# Shaping a minibinder against ribosomal protein bL12

The target is bL12, a protein of the large subunit of the bacterial ribosome.

Its sequence, as used here: MSKVESILKELKDLTLVEASELVKAIEEEFDVSAVAAPVAMAAGPVAGGETAVVEEKSEFTVKVTEVPADKKIAVIKAVKNILNIGLAEAKSKVESAPFVVAENVKKEDAEQYKTDLSGAGATVAME

The starting design, a minibinder of 66 residues: PSLAELKAELRRIARNWLGAVQEANEEPSEDSEFLLGTAAELLVPAIRAARRGREEERRRRHHHHQ

A model of the two together, with the target as the first chain:
Amino acid sequence: MSKVESILKELKDLTLVEASELVKAIEEEFDVSAVAAPVAMAAGPVAGGETAVVEEKSEFTVKVTEVPADKKIAVIKAVKNILNIGLAEAKSKVESAPFVVAENVKKEDAEQYKTDLSGAGATVAME
Amino acid sequence: PSLAELKAELRRIARNWLGAVQEANEEPSEDSEFLLGTAAELLVPAIRAARRGREEERRRRHHHHQ
């Protein structure tokens, strides 16, 4: 058994208190700020009503093009809910990005899927 | 990616893992244990990337001082 495999087993078996202490130790070891990442983009909703659809398509294809590692869990959950599949299958799809989420769906549905997946942290294309 | 970006990513991944541990502890299920395993898989590479970035930065600072 490799050292990495042993560490992963321990990470799965830690109590909540031990896990909390480990996270604090990691934050201290790497001098990461307790202040959240500077997400001080003014969070006001950018009024996106200016996105003009030059062509009025009736059906769209929604594709996930990229998933950051720190958003992978959230995107997996979102994919599971959208496709009504198991977590293992959703994880496999997310790890295989780019992948197609839905084909030939209505504009309203495609926009909802894009909003859900982008909100979870994925990069999404609507075609 | 910069060292600062690697550190921020590590912190987020570690926090995700802690949340997964809490979820599996409060509501044990096949799903919560699956997500815990996935979160743990992400944590080790994130730690290694941050350590590597720190070592690169430390070497650059020594070079700069000379």
């Amino acid at each position: 058994m490799s050292k990495v495999e042993s560490i992963l087993k321990e990470l799965k078996d830690l109590t909540l208190v031990e896990a909390s202490e480990l996270v604090k130790a990691i934050e201290e070891e790497f001098d990461v700020s307790a202040v959240a990442a500077p997400v001080a983009m003014a969070a006001g909703p950018v009024a996106g009503g200016e996105t003009a659809v030059v062509e009025e398509k009736s059906e769209f294809t929604v594709k996930v093009t990229e998933v950051p590692a720190d958003k992978k869990i959230a995107v997996i959950k979102a994919v599971k809910n959208i496709l009504n599949i198991g977590l293992a299958e959703a994880k496999s799809k997310v790890e295989s990005a780019p992948f197609v989420v839905a084909e030939n769906v209505k504009k309203e549905d495609a926009e909802q899927y894009k909003t859900d997946l982008s909100g979870a942290g994925a990069t999404v294309a609507m075609e | 990616p910069s060292l600062a970006e690697l550190k921020a990513e590590l912190r987020r991944i570690a926090r995700n893992w802690l949340g997964a541990v809490q979820e599996a502890n409060e509501e044990p299920s096949e799903d919560s244990e699956f997500l815990l395993g996935t979160a743990a898989e992400l944590l080790v590479p994130a730690i290694r990337a941050a350590r590597r970035g720190r070592e690169e930065e430390r070497r650059r600072r020594h070079h700069h001082h000379q």

The binding site is mostly helical and draws on two regions of the target. The earlier one offers hydrophobic side chains, including L11, L16, A19, V23, I26 and F30, alongside the acidic E27 and E29. The later one mixes charged residues such as D70, K77, K91 and E95 with the nonpolar I73 and L87. The binder meets these surfaces with two helices.

All the structures and binding outcomes here are computed, and none has been measured. Each step applies one or more mutations to the baseline, the best design so far. Mutations always refer to the binder.

## The aromatic side chains at binder positions 17 and 34

What does W17Y do to predicted binding? It improves it. On the binder's first helix, the tryptophan donates a hydrogen bond to the backbone of target L11 and lies against target L11, L14, A19, L22 and V23. Tyrosine keeps the hydrogen bond but packs against just L11 and A19. Elsewhere, binder I47 gains contact with target I26, while binder R11 loses its salt bridge to target E27.

The smaller ring may fit more comfortably while still reaching the backbone, though the contacts alone do not explain the gain. W17Y joins the baseline.

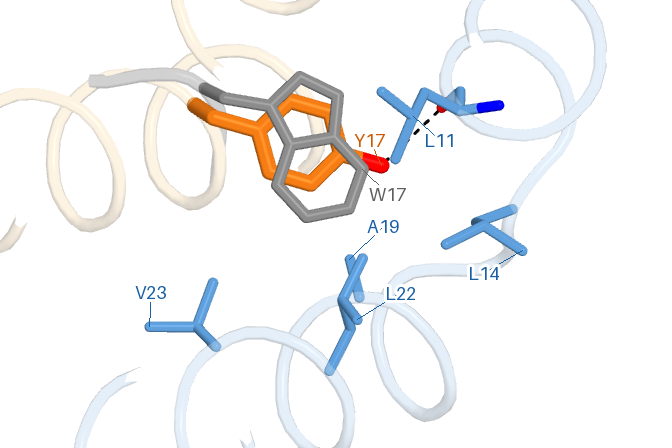
W17Y beside target L11, L14, A19, L22 and V23, with the old side chain in gray, the new one in orange and target residues in blue. Each close-up shows one of several predicted models, with close polar atoms joined by dashes; a bond that most other predictions lack is treated as absent in the text.

Which is expected to bind more tightly, the F34Y variant or the baseline? The baseline, by a wide margin. Binder F34, on the second helix, rests against target L87, A88 and K91. The tyrosine sits against target I73 instead, and over on the first helix, binder R12 and I13 lose contacts with target D70 and A69, respectively. A hydroxyl is costly to bury without a partner, which may be why such a small addition rearranges the interface. F34 stays.

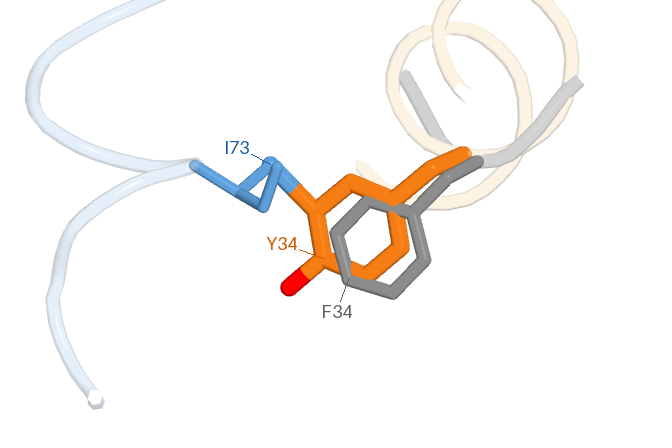
F34Y near target I73, with the old binder laid onto the new pose.

## The target's F30 patch and its charged surfaces

Does L10M affect how the binder holds the target? It seems to: predicted binding improves. Leucine and methionine both pack against target I26 and F30 from the first helix, so the visible differences lie nearby. Binder K7 gains packing against target F30 and binder R11 against target E27, although binder E9 now sits close to the like-charged target D70. Methionine is unbranched and flexible, and may let its neighbours settle more closely. L10M is carried forward.

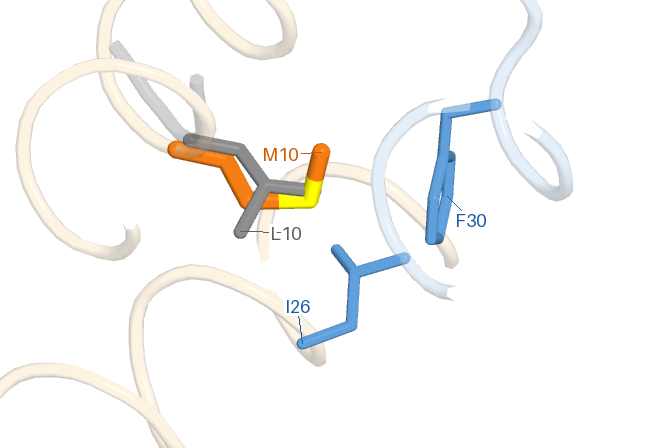
L10M with target I26 and F30.

Does R11H compromise binding relative to the baseline? Yes, it is predicted to. Binder R11 lies along target E27 and V32 and forms a salt bridge with E27. Histidine keeps that packing and adds target S33 and A34, but offers E27 a hydrogen bond in place of the ion pair. Histidine is mostly uncharged at neutral pH, so the result suggests that the charge is worth more here than the added packing. The baseline keeps R11.

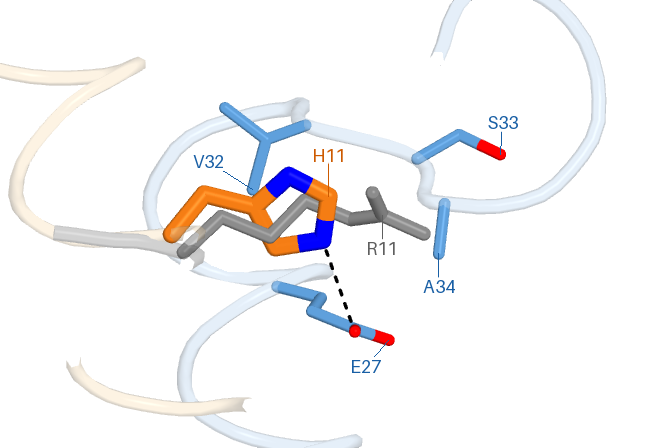
R11H with target E27, V32, S33 and A34.

Is the E9V+T38Y+I47V variant a stronger or weaker binder than the baseline? Stronger, as modelled. On the second helix, binder T38 touches target I73 and K91. Tyrosine extends that reach to target K72, I76 and E95, and forms a hydrogen bond with E95. E9V removes a negative charge from beside target D70, leaving a valine that only grazes it, and I47V preserves the packing against target I26 and F30. Binder E41 also no longer sits close to target E95.

Both fuller packing and less charge repulsion could help, but this step cannot separate them. All three mutations enter the baseline.

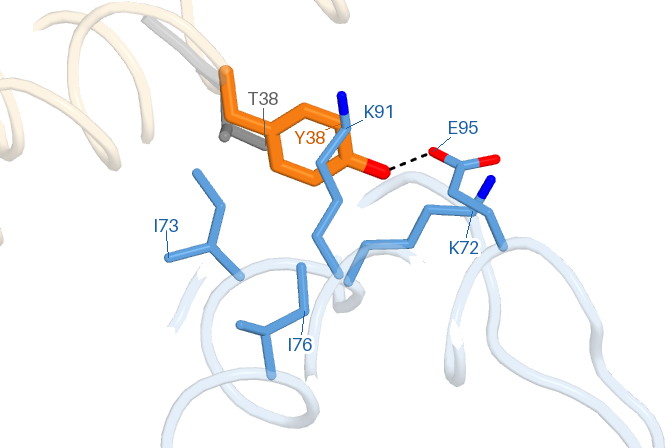
T38Y with target K72, I73, I76, K91 and E95.

Is M10L a gain, a loss or neutral for binding? A predicted loss. The restored leucine still meets target I26 and F30, but binder K7 loses its packing against F30, and binder R11 loses both its packing and its salt bridge with target E27. This mirrors the earlier swap and supports the idea that methionine helps by positioning its neighbours. M10 remains.

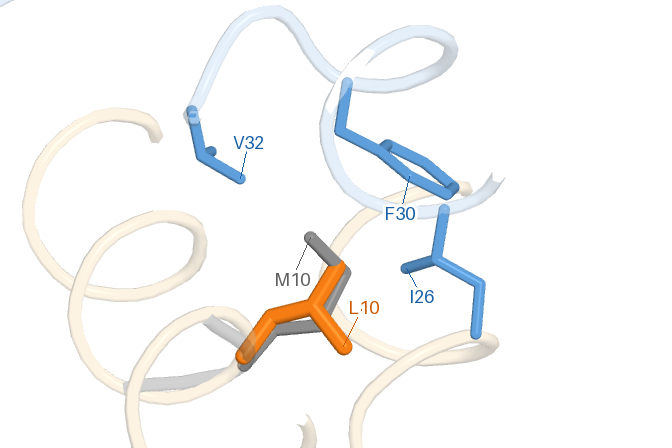
M10L with target I26, F30 and V32.

## Along the binder's first helix

How does R12G change predicted binding? It leaves it about the same. Binder R12 packs against target D70 and forms a salt bridge with it, whereas glycine hardly reaches it. Binder L42 also loses touch with target I73. An ion pair can contribute little when water competes for both partners, and that may be the case here. With no clear advantage to glycine, the baseline keeps R12.

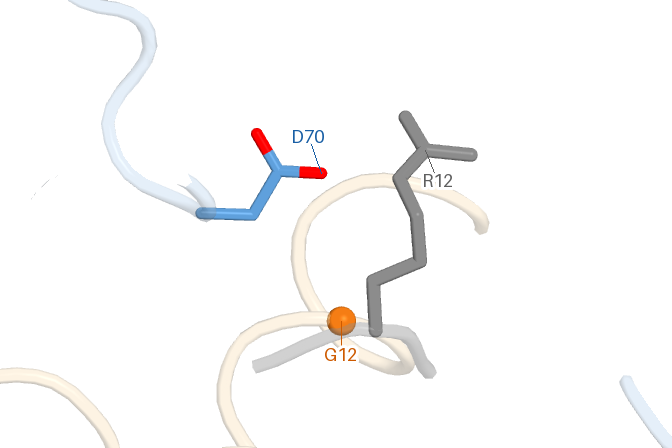
R12G beside target D70.

Between V21A and the baseline, which should hold the target more tightly? The prediction strongly favors the baseline. Binder V21 nestles against target L16 and A19. With alanine, the binder cannot be placed reliably on the target, so its new contacts are unknown. A plausible reading is that valine fills a small hydrophobic space that a lone methyl group cannot. V21 is retained.

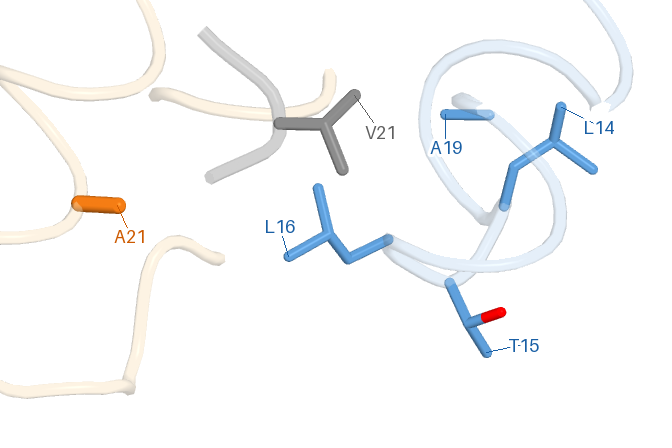
V21A with target L14, T15, L16 and A19, the variant laid onto the earlier design's pose.

Does I13R+R15K+Q22S make a difference to binding? Apparently so: computed binding weakens sharply. Binder I13 trades its packing against target A69 and D70 for an arginine's salt bridge to D70. At position 15, lysine fails to keep the arginine's bridge to target E27, and at position 22, serine only brushes target L16, where glutamine had packed. Binder R11 loses its bridge to E27 as well.

Gains elsewhere, including an ion pair between binder D31 and target K80, evidently do not compensate. No single mutation can be blamed, and none is kept.

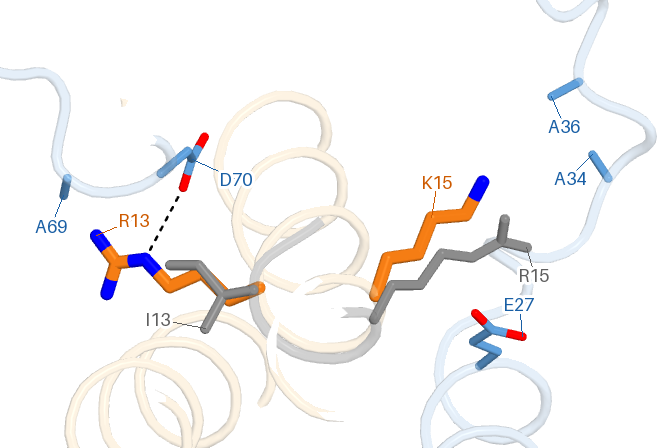
I13R and R15K with target E27, A34, A36, A69 and D70.

## Rings and polar contacts across both helices

Does Y17W+F34M+Y38T weaken binding compared with the baseline? Yes, severely, according to the prediction. Tryptophan at binder position 17 spreads over target L11, L14, A19, L22 and V23 again, this time without the backbone hydrogen bond. Methionine at 34 holds target L87 and A88 but misses K91. Threonine at 38 gives up target I76 and E95, including the hydrogen bond. Any of these losses could matter, and the baseline is unchanged.

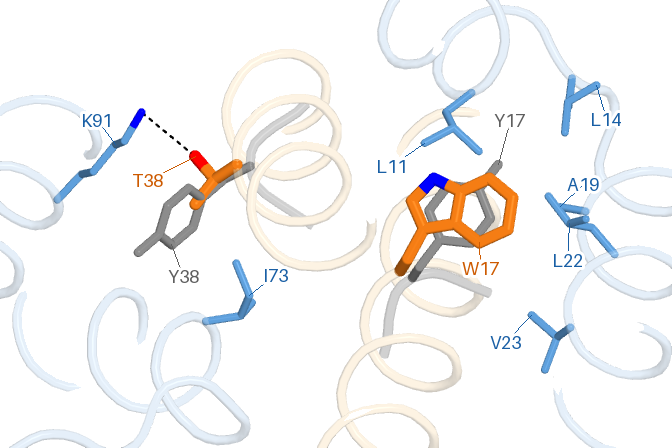
Y17W and Y38T with target L11, L14, A19, L22, V23, I73 and K91.

Does N16D make a stronger or weaker binder? A much weaker one, as computed. Binder N16, on the first helix, forms a hydrogen bond with the backbone of target D70. Aspartate makes only glancing contact with target D70 and I73, and binder R12 loses its salt bridge to D70.

Asparagine and aspartate have nearly the same shape, but aspartate lacks the amide's hydrogen bond donor and brings a negative charge toward an acidic residue. Those changes probably matter more than the lost salt bridge, which R12G removes at little predicted cost. N16 stays.

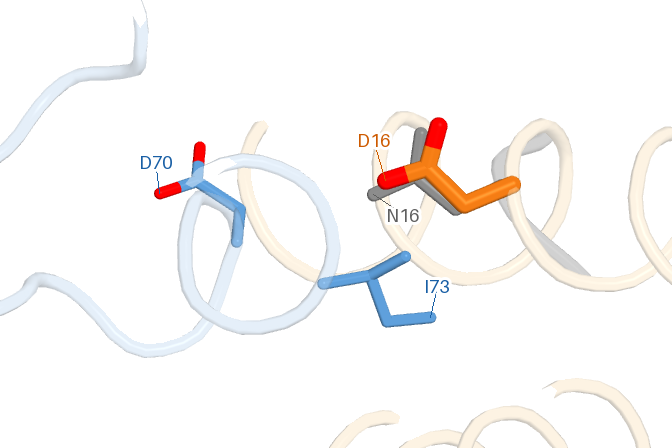
N16D with target D70 and I73.

Does K7R+Y17F+E23R count as a gain, a loss or neutral? A large loss in predicted binding. Arginine at binder position 7 keeps the lysine's hydrogen bond to the backbone of target F30 but loses the packing against F30 and V32. Phenylalanine at 17 has no hydroxyl to offer the backbone of target L11. E23R reverses a charge that had paired with target K77, and the arginine finds no lasting partner. The share of each is unresolved, and all three are left behind.

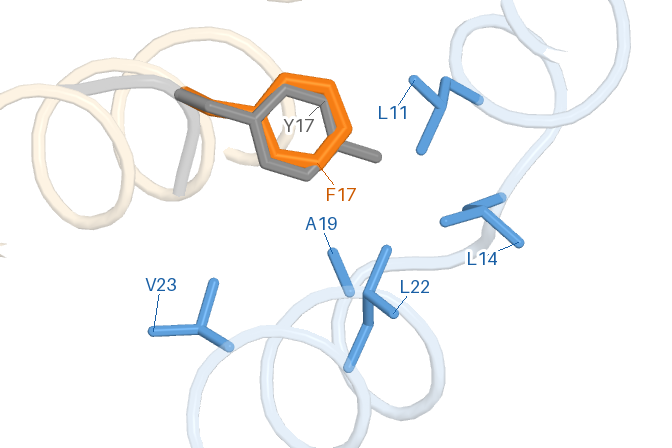
Y17F with target L11, L14, A19, L22 and V23.

What is the predicted effect of Y38L? Greatly impaired binding. Leucine touches target I73 and K91, much as the original threonine did, but loses the tyrosine's contacts with target K72, I76 and E95 and the hydrogen bond to E95. Because position 38 changes alone, this step shows that the tyrosine matters in the current baseline. Its long ring and polar tip seem suited to a surface that mixes isoleucines, lysine stems and a carboxylate. Y38 is kept.

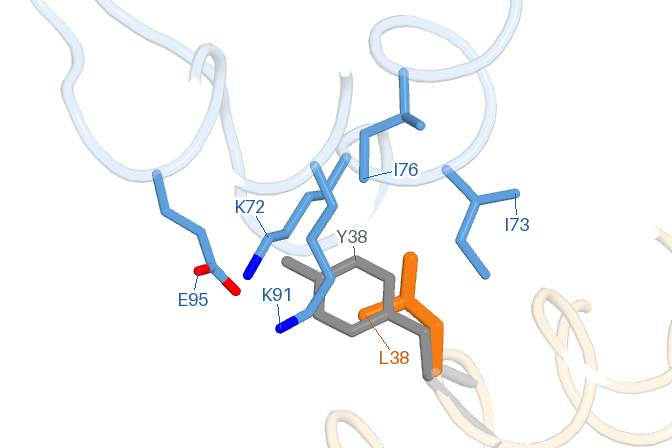
Y38L with target K72, I73, I76, K91 and E95.

## Around target L11 and L16

Which is modelled as the tighter binder, N25Y or the baseline? The baseline, by far. Binder N25, late in the first helix, only skims target L16, and tyrosine does no more. The other visible change is new packing between binder V44 and target L8. These contacts do not explain so large a drop. The baseline retains N25.

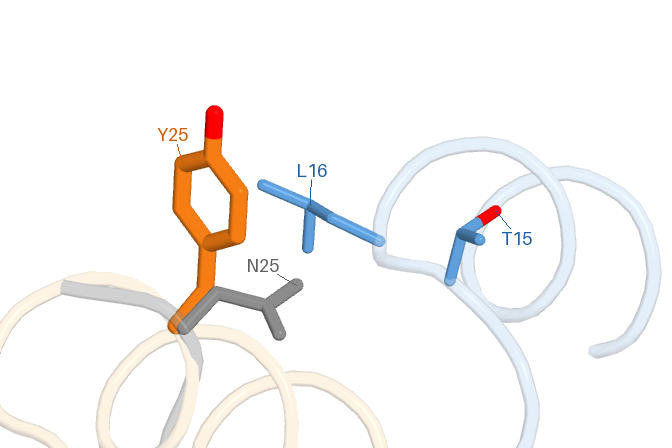
N25Y near target T15 and L16.

Does V21I+F34V+R48K alter binding? It appears to: predicted binding falls steeply. In the baseline, binder V21 meets target L16 and A19, binder F34 meets target L87, A88 and K91, and binder R48 just reaches target V4. The variant has no trustworthy bound structure to compare. Isoleucine might crowd position 21, or valine might leave a gap at 34, but both ideas are conjecture. None of the three is adopted.

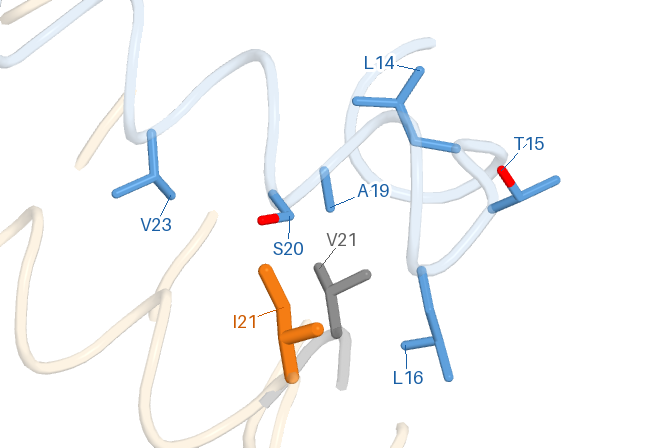
V21I with target L14, T15, L16, A19, S20 and V23.

Does Y17F on its own compromise binding? Yes, the prediction is worse than for the baseline. The ring still touches target L11 and exchanges target A19 for L14, but the hydrogen bond to the L11 backbone is gone. Since the two side chains differ only by a hydroxyl, that bond is probably part of tyrosine's advantage. The drop is smaller than with K7R+Y17F+E23R, suggesting that at least one of those other mutations adds to the cost. Y17 stays.

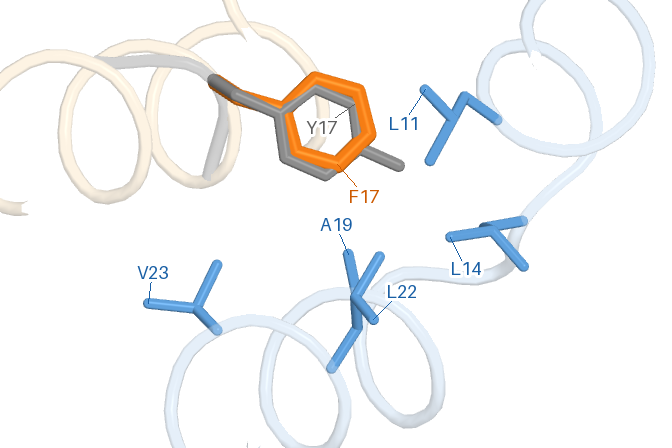
Y17F beside target L11, L14, A19, L22 and V23.

## The binder's N-terminal end and the target's L87 patch

Is the A4E variant expected to be stronger or weaker than the baseline? Neither; it is about on par. Binder position 4 lies near the start of the first helix, and neither alanine nor glutamate makes a persistent contact with the target. The new charge presumably sits in solvent. A4E is not carried forward.

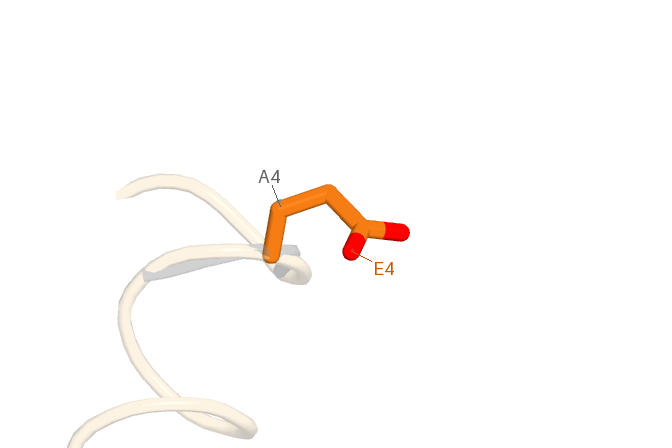
A4E, with no target residue close enough to be drawn.

Is F34E a gain, a loss or neutral? A loss in modelled binding. Glutamate still touches target L87 and A88, but it loses the ring's packing against target K91 and forms no salt bridge with that lysine. Binder L35 shifts from target K77 to I73, and binder L43 loses target I26. A nearby lysine does not always call for an acid: its long hydrocarbon stem can also support a nonpolar ring, as seems to happen here. F34 remains.

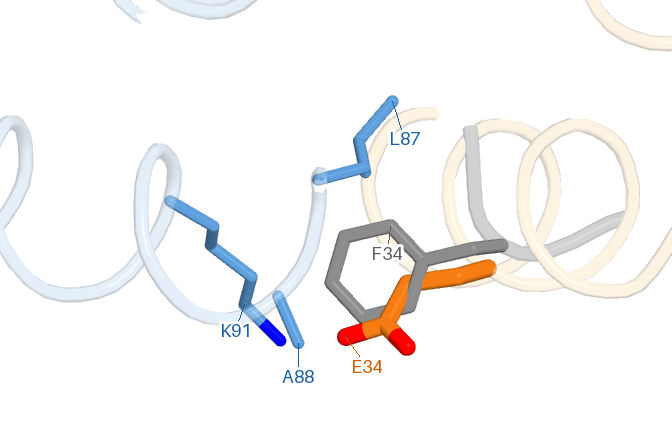
F34E with target L87, A88 and K91.

## The whole interface

The best design overall carries E9V+L10M+W17Y+T38Y+I47V. It is predicted to bind far better than the starting design, and its interface is modelled with confidence.

Its sequence: PSLAELKAVMRRIARNYLGAVQEANEEPSEDSEFLLGYAAELLVPAVRAARRGREEERRRRHHHHQ

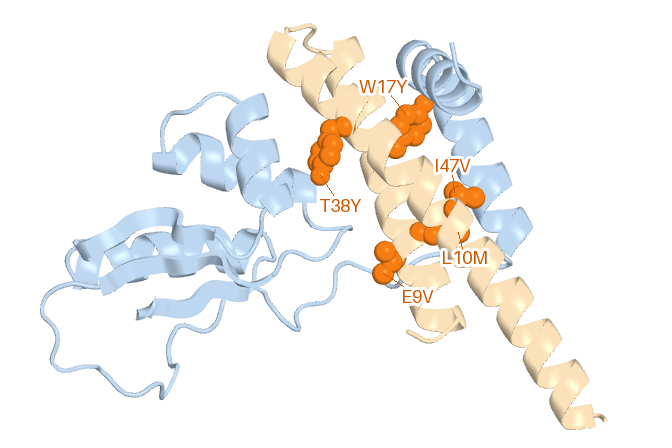
The final complex, with the target in pale blue, the binder in pale orange and the side chains that differ from the start as orange spheres.

The predictions favor a particular aromatic side chain at each of three binder positions. Tyrosine at 17 packs against target L11 and A19 while bonding to the L11 backbone. Phenylalanine at 34 covers target L87, A88 and K91. Tyrosine at 38 lies across the surface around target I73 and bonds to E95. Among the other hydrophobic contacts, methionine is favored over leucine at binder position 10, facing target I26 and F30, and valine over alanine at 21, facing target L16 and A19.

For polar contacts, the predictions favor arginine at binder position 11, opposite target E27, and the neutral amide of asparagine at 16, next to the backbone of target D70. Binder K7, I13, R15, Q22 and E23 look worth keeping, and V9 and V47 are compatible with the best result, though all were changed only in combinations. Positions 4 and 12 tolerate the substitutions tried.

The changes to avoid, on these predictions, are an acid at binder position 16 or 34, a hydroxyl added to the ring at 34 or removed from the ring at 17, a smaller side chain at 21 or 38, and tyrosine at 25.